The target is a RelE/ParE family toxin of a type II toxin-antitoxin system, from Chloroflexota: MAYRVELLRTAAKELERLPTEAKQAVRRAIAALADDPRPRGSRKLAGGHDYYRIRIGDDRVLYEVRARQVLVLLIAVGHRRDIYR

The starting binder is a nanobody of 122 residues: QVQLQESGGGLVQAGGSLRLSCAASGTFFFILSMGWYRQAPGKEREFVATIIDDDDIDYADSVKGRFTISRDNAKNTVYLQMNSLKPEDTAVYYCAVSVLQRGRPVGPTTYWGQGTQVTVSS

Structure prediction before any mutation:
């Protein structure tokens, strides 16, 4: 079953600021979430919610899986040291 | 709203140790990550360490092997164990946390502590 993938406006802006090669790698990983929202190497974050993190080089993608809506929502994208700047 | 309280700074001789703590309080739903940064006089703030979950930890090259970051999710507290301190570690140390708010469709918000002074004498 394919999930719909949506980005928060702020996550979309963060993605667009990445260097070209990193941006393309992150876009490929994001697109793959439609077919598998919990890929190998993903980690469910603590706290009892369906928040997940994937690692793409030095970049991190934070997303939520909303299974009832068949939706993946991207929350944040950024470098591991600067994801919160 | 989140408030951060750092503690554990002070004056120590080279080769010594300090343990910094930063407790987060307030009305927030979920802490995504916690980290430590530092700023020496006349210099830009620099990254020291970050912990996104229990196993996604990163350190600046200058502190690897000497500093250890950890977090206690039950207490909403991040720690920085600083061993083998050197005079170049002298700085104001800031904690930072990234938080998601319950029921809001927005990305994470970052809060910064007030800073705690660490002074390493030779």
């Amino acid at each position: 079953m394919a999930y719909r993938v949506e980005l928060l406006r702020t996550a979309a802006k963060e993605l667009e600021r990445l260097p070209t090669e990193a941006k393309q790698a992150v876009r490929r990983a994001i697109a793959a979430l439609a077919d598998d929202p919990r890929p190998r190497g993903s980690r469910k974050l603590a706290g009892g919610h369906d928040y997940y993190r994937i690692r793409i080089g030095d970049d991190r993608v934070l997303y939520e899986v909303r299974a009832r809506q068949v939706l993946v929502l991207l929350i944040a994208v950024g470098h591991r040291r600067d994801i919160y700047r | 709203q989140v408030q951060l309280q750092e503690s554990g700074g002070g004056l120590v001789q080279a080769g010594g140790s300090l343990r910094l703590s930063c407790a987060a309080s307030g009305t927030f739903f979920f802490i995504l990550s916690m980290g430590w940064y530092r700023q020496a006089p006349g210099k830009e703030r620099e990254f020291v360490a970050t912990i996104i979950d229990d196993d996604d930890i990163d350190y600046a090259d200058s502190v690897k092997g000497r500093f250890t970051i950890s977090r206690d999710n039950a207490k909403n507290t991040v720690y920085l164990q600083m061993n083998s301190l050197k005079p170049e570690d002298t700085a104001v140390y800031y904690c930072a946390v990234s938080v998601l708010q319950r029921g809001r469709p927005v990305g994470p918000t970052t809060y910064w502590g007030q800073g705690t002074q660490v002074t390493v004498s030779s």

We number each chain sequentially, without an antibody numbering scheme. The site spans a face of the toxin's strands, the nearby loops and helical Glu14. It includes arginines at 53, 55, 60, 80 and 81, along with Tyr51, Leu62, Ile75 and Tyr84. Every structure and binding outcome here is a computer prediction, not a measurement. Each variant is compared with the parent sequence, the best design up to that point.

## Variant 1: positions 29 and 33

We begin in CDR1, with aspartate in place of Phe29 and alanine in place of Ser33. Phe29 rests against the toxin's His49, while Ser33 packs and hydrogen bonds with its Tyr84. Computed binding is essentially unchanged, so the parent sequence stays. Asp29 only grazes the target's His49 and Tyr51, and Ala33 keeps the packing without the hydrogen bond. Neither original side chain seems essential.

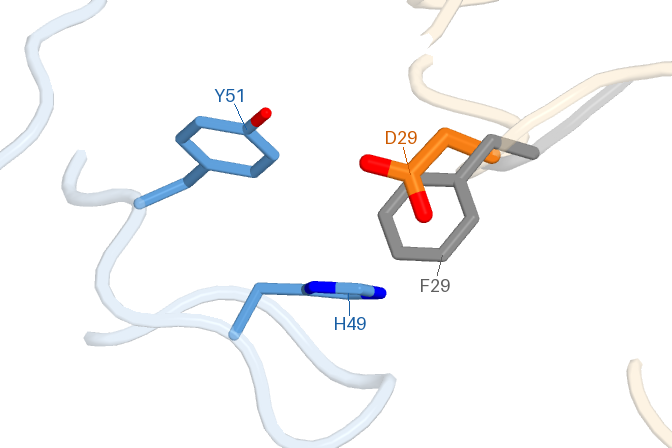
Aspartate in place of Phe29 near target His49 and Tyr51, with the old side chain gray, the new one orange and target residues blue. Here and below, any dashes link polar atoms that lie close in one sampled model; the discussion ignores those that don't recur across predictions.

## Variant 2: positions 56 and 58

In CDR2, we try asparagine in place of Asp56 and leucine in place of Asp58. Asp56 forms salt bridges with the toxin's Arg53, Arg60 and Arg80, and Asp58 with its Arg80 and Arg81. This variant is predicted to bind far worse, and we drop it. No reliable binding arrangement emerges. Removing negative charge from such a positive patch is the likely cost.

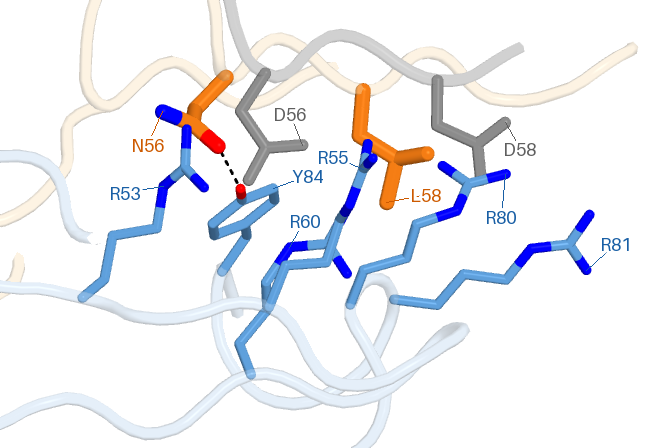
Asparagine in place of Asp56 and leucine in place of Asp58, with target Arg53, Arg55, Arg60, Arg80, Arg81 and Tyr84.

## Variant 3: positions 53 and 58

Next comes isoleucine in place of Asp53, which pairs with the toxin's Arg53, and tyrosine in place of Asp58, the partner of its Arg80 and Arg81. The combination is expected to reduce affinity and is set aside. Its placement is uncertain, but neither new side chain can make a salt bridge, which may explain the decline.

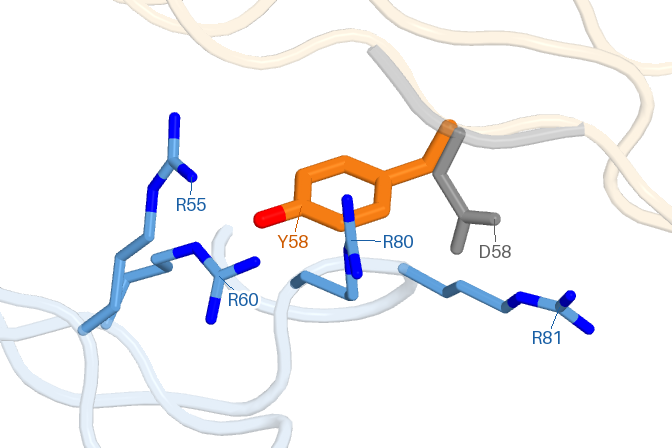
Tyrosine in place of Asp58, overlaid on the parent's pose, with target Arg55, Arg60, Arg80 and Arg81.

## Variant 4: positions 29 and 58

Here we have serine in place of Phe29, beside target His49, and glutamine in place of Asp58, beside target Arg80 and Arg81. Computed binding goes down, and the parent stands. With no dependable structure we can only infer, but glutamine's polarity may be a poor substitute for a charge.

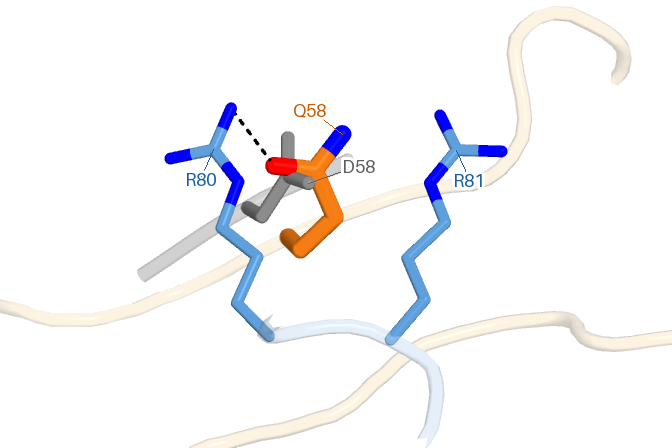
Glutamine in place of Asp58, with target Arg80 and Arg81.

## Variant 5: positions 55 and 56

Now tyrosine goes in place of both Asp55 and Asp56. Asp55 pairs with the toxin's Arg43, Arg53 and Arg55, and Asp56 with its Arg53, Arg60 and Arg80. The result is expected to be a much weaker binder and is discarded. It finds no settled position. Aromatic rings can stack on arginine, but here they probably bring too much bulk and too little attraction.

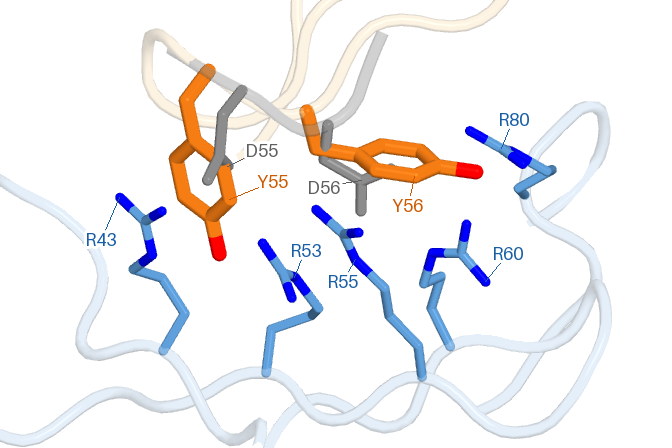
Tyrosines in place of Asp55 and Asp56, overlaid on the parent's pose, with target Arg43, Arg53, Arg55, Arg60 and Arg80.

## Variant 6: positions 55 and 58

Take leucine in place of Asp55 and phenylalanine in place of Asp58, whose salt bridges together stretch from target Arg43 to Arg81. The variant is predicted to bind worse, so we keep the parent. Leu55 merely leans on the toxin's Arg43, and Phe58 hardly reaches its Arg81. The binder's Tyr37, Phe47 and Tyr59 also lose Arg81, suggesting that this edge of the interface loosens.

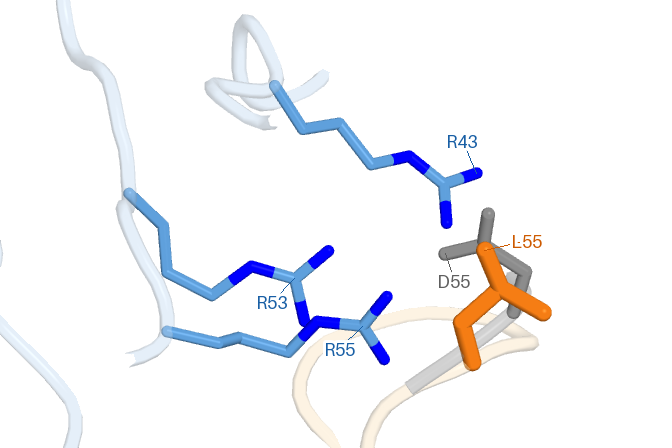
Leucine in place of Asp55, with target Arg43, Arg53 and Arg55.

## Variant 7: positions 56 and 98

This variant has asparagine in place of Asp56, amid the target's arginines, and valine in place of Ser98, a CDR3 residue lying against target Tyr84. Computed binding falls sharply, and neither mutation is kept. The complex is too uncertain to read. Asparagine preserves aspartate's shape, so lost charge is a suspect, though valine may contribute.

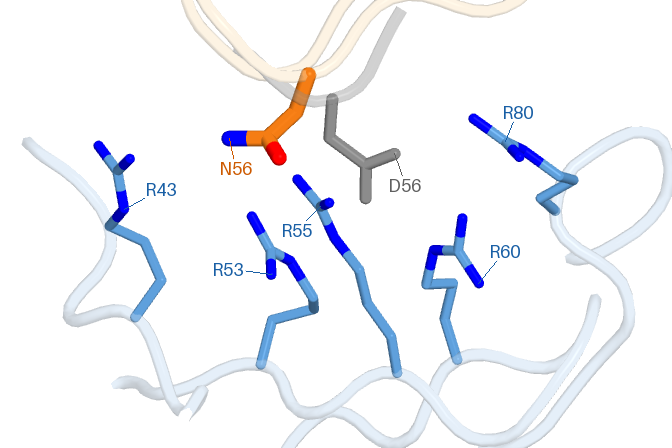
Asparagine in place of Asp56, overlaid on the parent's pose, with target Arg43, Arg53, Arg55, Arg60 and Arg80.

## Variant 8: positions 30 and 110

We turn to asparagine in place of Phe30 and serine in place of Thr110. Phe30 covers the toxin's Leu45, Ala46, Gly47 and Tyr51, while Thr110 touches its Tyr84. The variant is predicted to bind about as well as the parent, which stays. Asn30 hydrogen bonds to the backbone of target Ala46, and Ser110 to that of target Tyr84 and Arg85. These bonds may offset the lost packing.

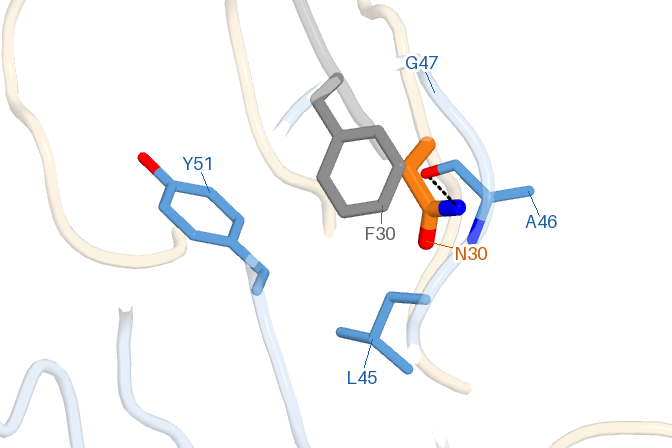
Asparagine in place of Phe30, with target Leu45, Ala46, Gly47 and Tyr51.

## Variant 9: positions 57 and 100

Consider glutamine in place of Ile57, whose backbone hydrogen bonds to target Arg80, and valine in place of Leu100, which sits on target Tyr51 and Ile75. Expected affinity holds level, and the parent remains. Gln57 only brushes Arg80, and the shorter Val100 keeps Tyr51 but loses Ile75. Those lost contacts appear to matter little here.

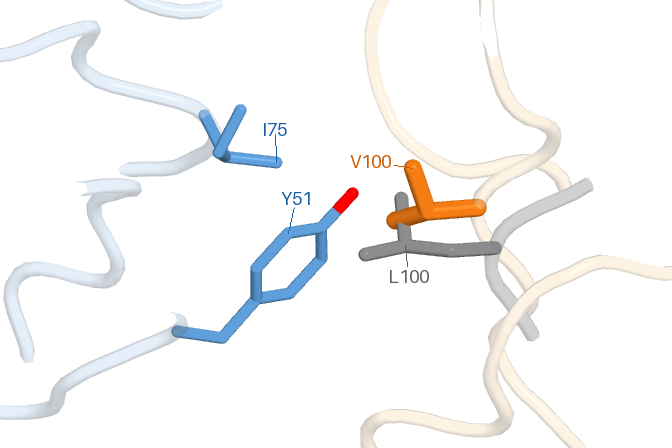
Valine in place of Leu100, with target Tyr51 and Ile75.

## Variant 10: positions 56 and 100

Next is glutamate in place of Asp56, among the toxin's arginines, with phenylalanine in place of Leu100, on its Tyr51 and Ile75. The pair is expected to reduce affinity greatly and is dropped. No trustworthy structure results. The charge survives, so perhaps glutamate is too long, the ring too large, or both.

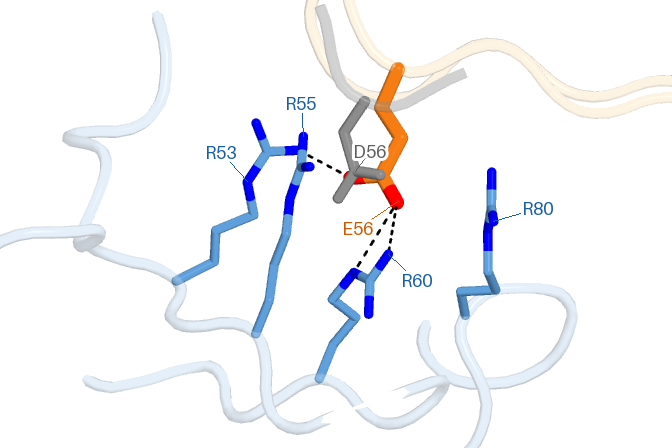
Glutamate in place of Asp56, with target Arg53, Arg55, Arg60 and Arg80.

## Variant 11: positions 33 and 58

Alanine in place of Ser33, the contact to target Tyr84, now accompanies arginine in place of Asp58, the contact to target Arg80 and Arg81. This variant is predicted to bind much worse, and we leave it behind. Its docking is unresolved. Since Ala33 is tolerated in variant 1, repulsion between the new arginine and the toxin's own is the likelier cause.

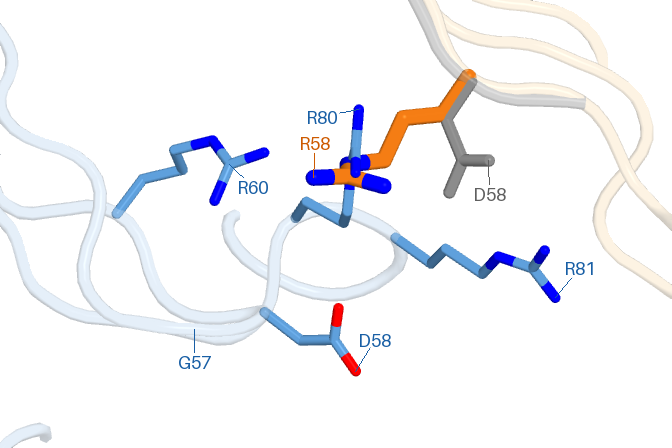
Arginine in place of Asp58, overlaid on the parent's pose, with the target's own Gly57, Asp58, Arg60, Arg80 and Arg81.

## Variant 12: positions 53 and 58

Here glutamate stands in place of both Asp53, which pairs with target Arg53, and Asp58, which pairs with target Arg80 and Arg81. Computed binding goes down, so the parent is retained. Again we have no firm structure. Each side chain keeps its charge and gains a carbon, which suggests that reach matters at one or both positions.

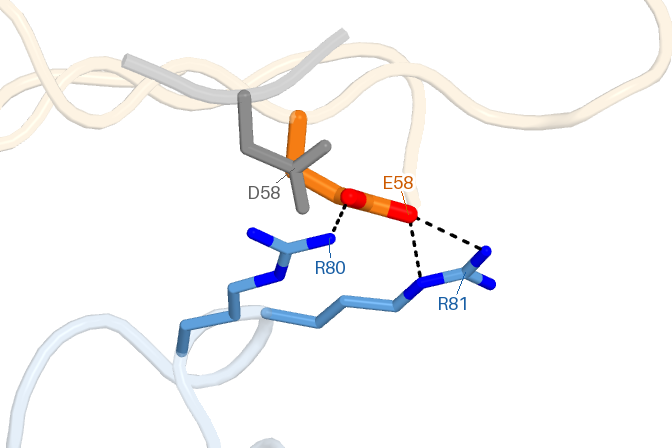
Glutamate in place of Asp58, with target Arg80 and Arg81.

## Variant 13: positions 29 and 59

We try leucine in place of Phe29, against target His49, and leucine in place of Tyr59, whose backbone hydrogen bonds to target Arg81. The variant is expected to be a comparable binder and is not adopted. Leu29 packs against the toxin's His49 and Tyr51. Leu59 retains the backbone bond, which presumably needs no particular side chain.

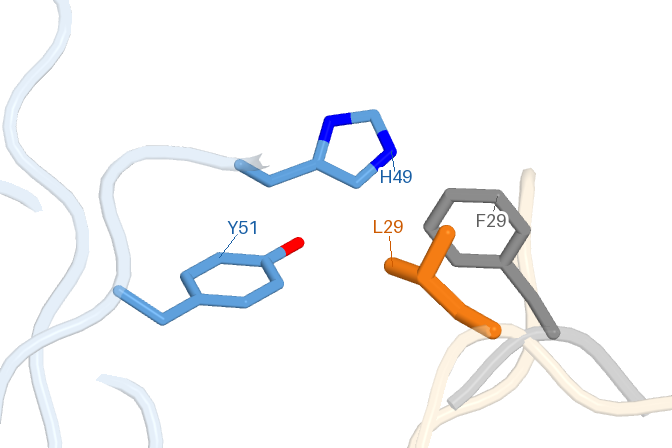
Leucine in place of Phe29, with target His49 and Tyr51.

## Variant 14: positions 30 and 58

Now we have tyrosine in place of Phe30, on the toxin's Leu45 loop, and tryptophan in place of Asp58, at its Arg80 and Arg81. The variant is expected to be a weaker binder, and the parent stays. No clear binding mode appears. Tyrosine adds only a hydroxyl, so suspicion falls on position 58, where every replacement has accompanied a predicted decline.

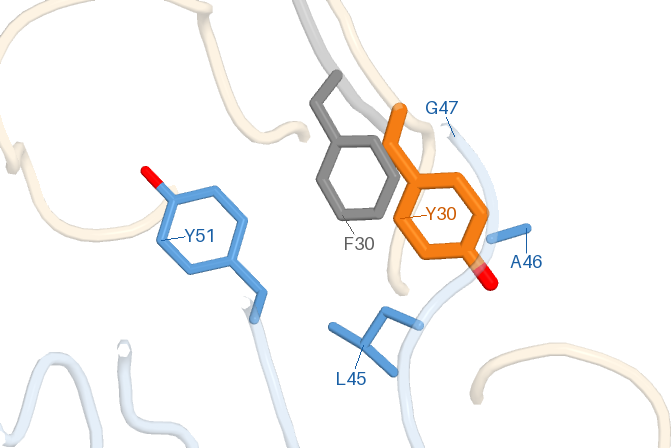
Tyrosine in place of Phe30, with target Leu45, Ala46, Gly47 and Tyr51.

## Variant 15: positions 52 and 108

The mutations are leucine in place of Ile52, which touches target Arg60, and lysine in place of Pro108, which rests on target Ile75 and Ala76. Together they are expected to enhance affinity, and this becomes the parent sequence. Leu52 packs against the toxin's Arg53 and Tyr84. Lys108 forms a salt bridge with its Glu14, hydrogen bonds to its Ile83 backbone and lies along Ile83 and Tyr84. The new charge pair is a plausible reason, though we cannot separate the two mutations.

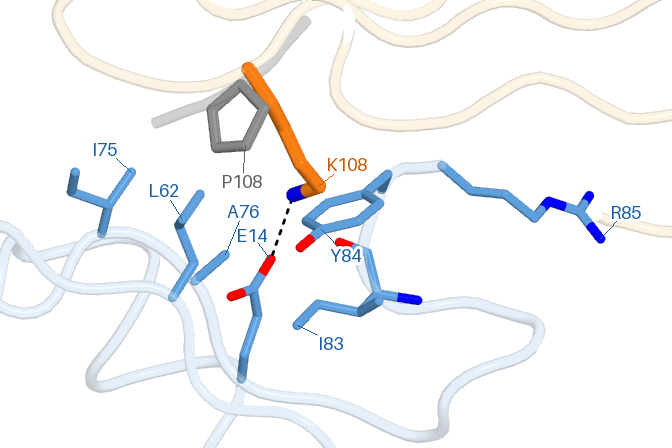
Lysine in place of Pro108, with target Glu14, Leu62, Ile75, Ala76, Ile83, Tyr84 and Arg85.

## Variant 16: positions 29 and 30

On this parent we put aspartate in place of Phe29, now touching target His49 and Tyr51, and tyrosine in place of Phe30, on target Leu45, Ala46 and Gly47. Computed binding goes up, and both are carried forward. Asp29 hydrogen bonds to His49 and Tyr51, while Tyr30 keeps the packing on Leu45 and Ala46. Those bonds may help, but Asp29 does not make them in variant 1, so any benefit seems to depend on the surrounding sequence.

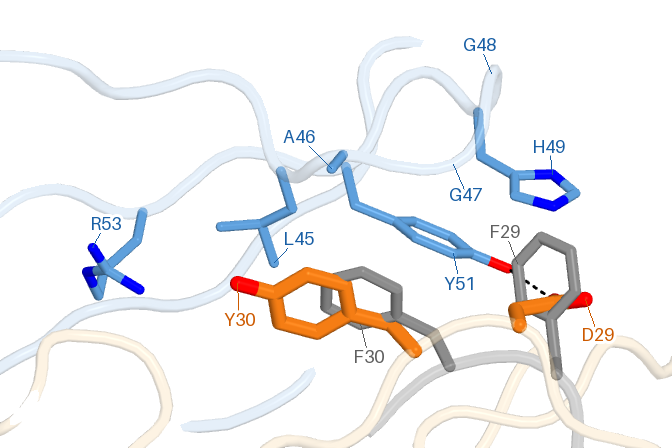
Aspartate in place of Phe29 and tyrosine in place of Phe30, with target Leu45 through His49, Tyr51 and Arg53.

## Variant 17: positions 32 and 98

Next we test tyrosine in place of Leu32 and asparagine in place of Ser98. Leu32 packs on the toxin's Leu62 and Tyr84, and Ser98 touches Tyr84 and hydrogen bonds to its backbone. The variant is predicted to bind far worse and is discarded. The nanobody shifts, with Tyr32 keeping only Leu62 and Asn98 moving to target Ile83. Both lose Tyr84, perhaps because larger side chains do not fit around it.

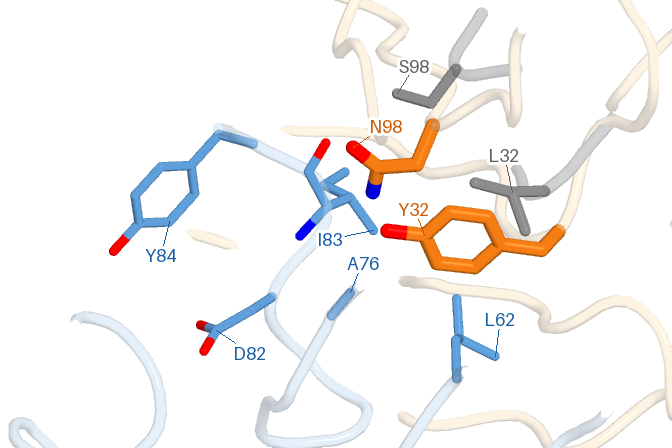
Tyrosine in place of Leu32 and asparagine in place of Ser98, with target Leu62, Ala76, Asp82, Ile83 and Tyr84.

## Variant 18: positions 102 and 106

In CDR3, we introduce proline in place of Arg102, which hydrogen bonds to target His49, and tyrosine in place of Val106, which touches target Tyr51 and Ile75. The result is expected to be a stronger binder and becomes the parent. Pro102 makes no lasting contact. Tyr106 spreads over the toxin's Leu8, Leu73 and Ile75 and hydrogen bonds to its Glu64. A ring with a polar tip seems to suit this hydrophobic patch with an acidic edge, although proline may also help by stiffening the loop.

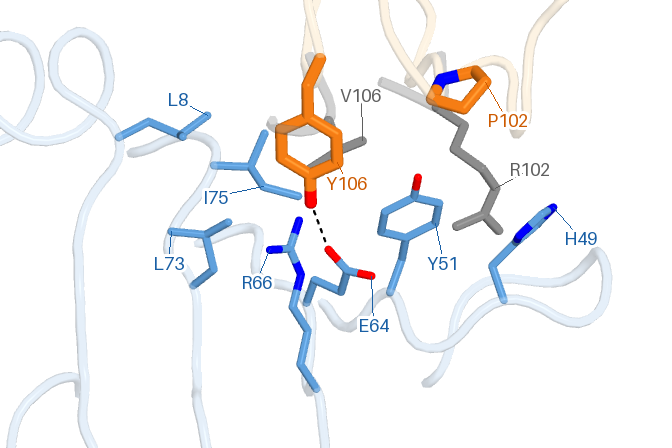
Tyrosine in place of Val106 and proline in place of Arg102, with target Leu8, His49, Tyr51, Glu64, Arg66, Leu73 and Ile75.

## Variant 19: positions 56 and 105

Here we have serine in place of Asp56, now paired with target Arg60 and Arg80, and valine in place of Pro105, which has no stable contact. Computed binding goes down, and the parent stays. Neither new residue holds on to the toxin. The lost salt bridges are the likeliest cause, consistent with the predicted decline in every variant that replaces Asp56.

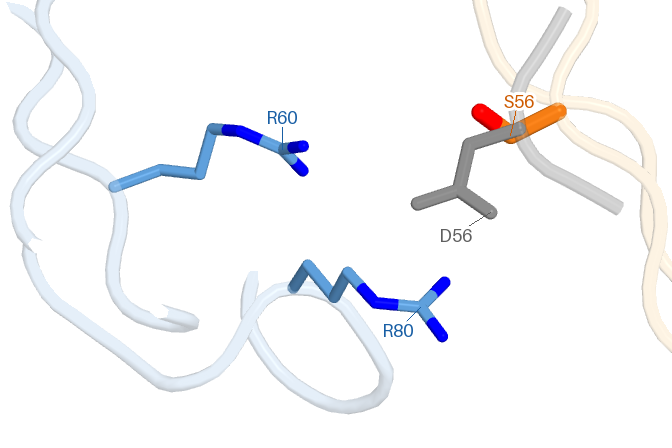
Serine in place of Asp56, with target Arg60 and Arg80.

## The best design and what the target wants

The best design is variant 18: QVQLQESGGGLVQAGGSLRLSCAASGTFDYILSMGWYRQAPGKEREFVATILDDDDIDYADSVKGRFTISRDNAKNTVYLQMNSLKPEDTAVYYCAVSVLQPGRPYGKTTYWGQGTQVTVSS

It carries Asp29, Tyr30, Leu52, Pro102, Tyr106 and Lys108. It is predicted to bind far better than the starting nanobody, with a confidently modelled interface.

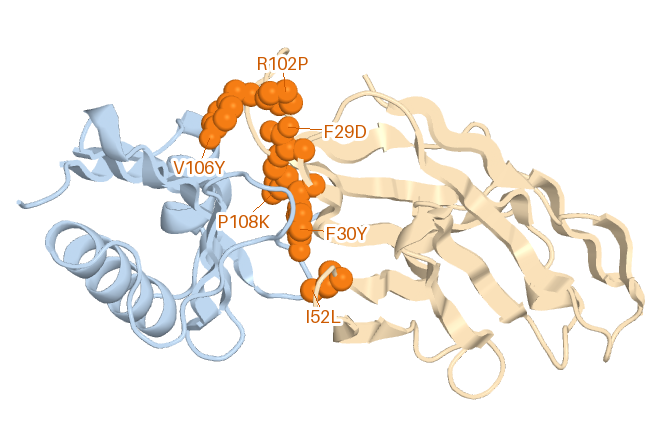
The whole final complex, with the target pale blue, the binder pale orange and side chains that differ from the start as orange spheres.

Our mutations all come in pairs, so the lessons for single positions are inferences. Above all, the predictions favor short acidic side chains in CDR2. The binder's Asp56 meets the toxin's Arg60 and Arg80, and its Asp58 ends up with Arg81 and Arg85. Binder Asp53 and Asp54 add salt bridges to target Arg53 and Arg55.

Around the toxin's Tyr84, the predictions favor modest side chains: leucines at binder positions 32 and 52, and small residues at 33 and 98. On the hydrophobic strand face they favor an aliphatic residue at 100 and tyrosine at 106, reaching target Glu64, with lysine at 108 facing target Glu14. Binder positions 29 and 30 are more permissive, with the best design using a hydrogen bond acceptor toward target His49 and Tyr51 and a ring on Leu45 and Ala46.

The predictions argue against neutralizing, reversing or even lengthening the aspartates at binder positions 56 and 58, and against adding bulk at 32 and 98 beside the toxin's Tyr84.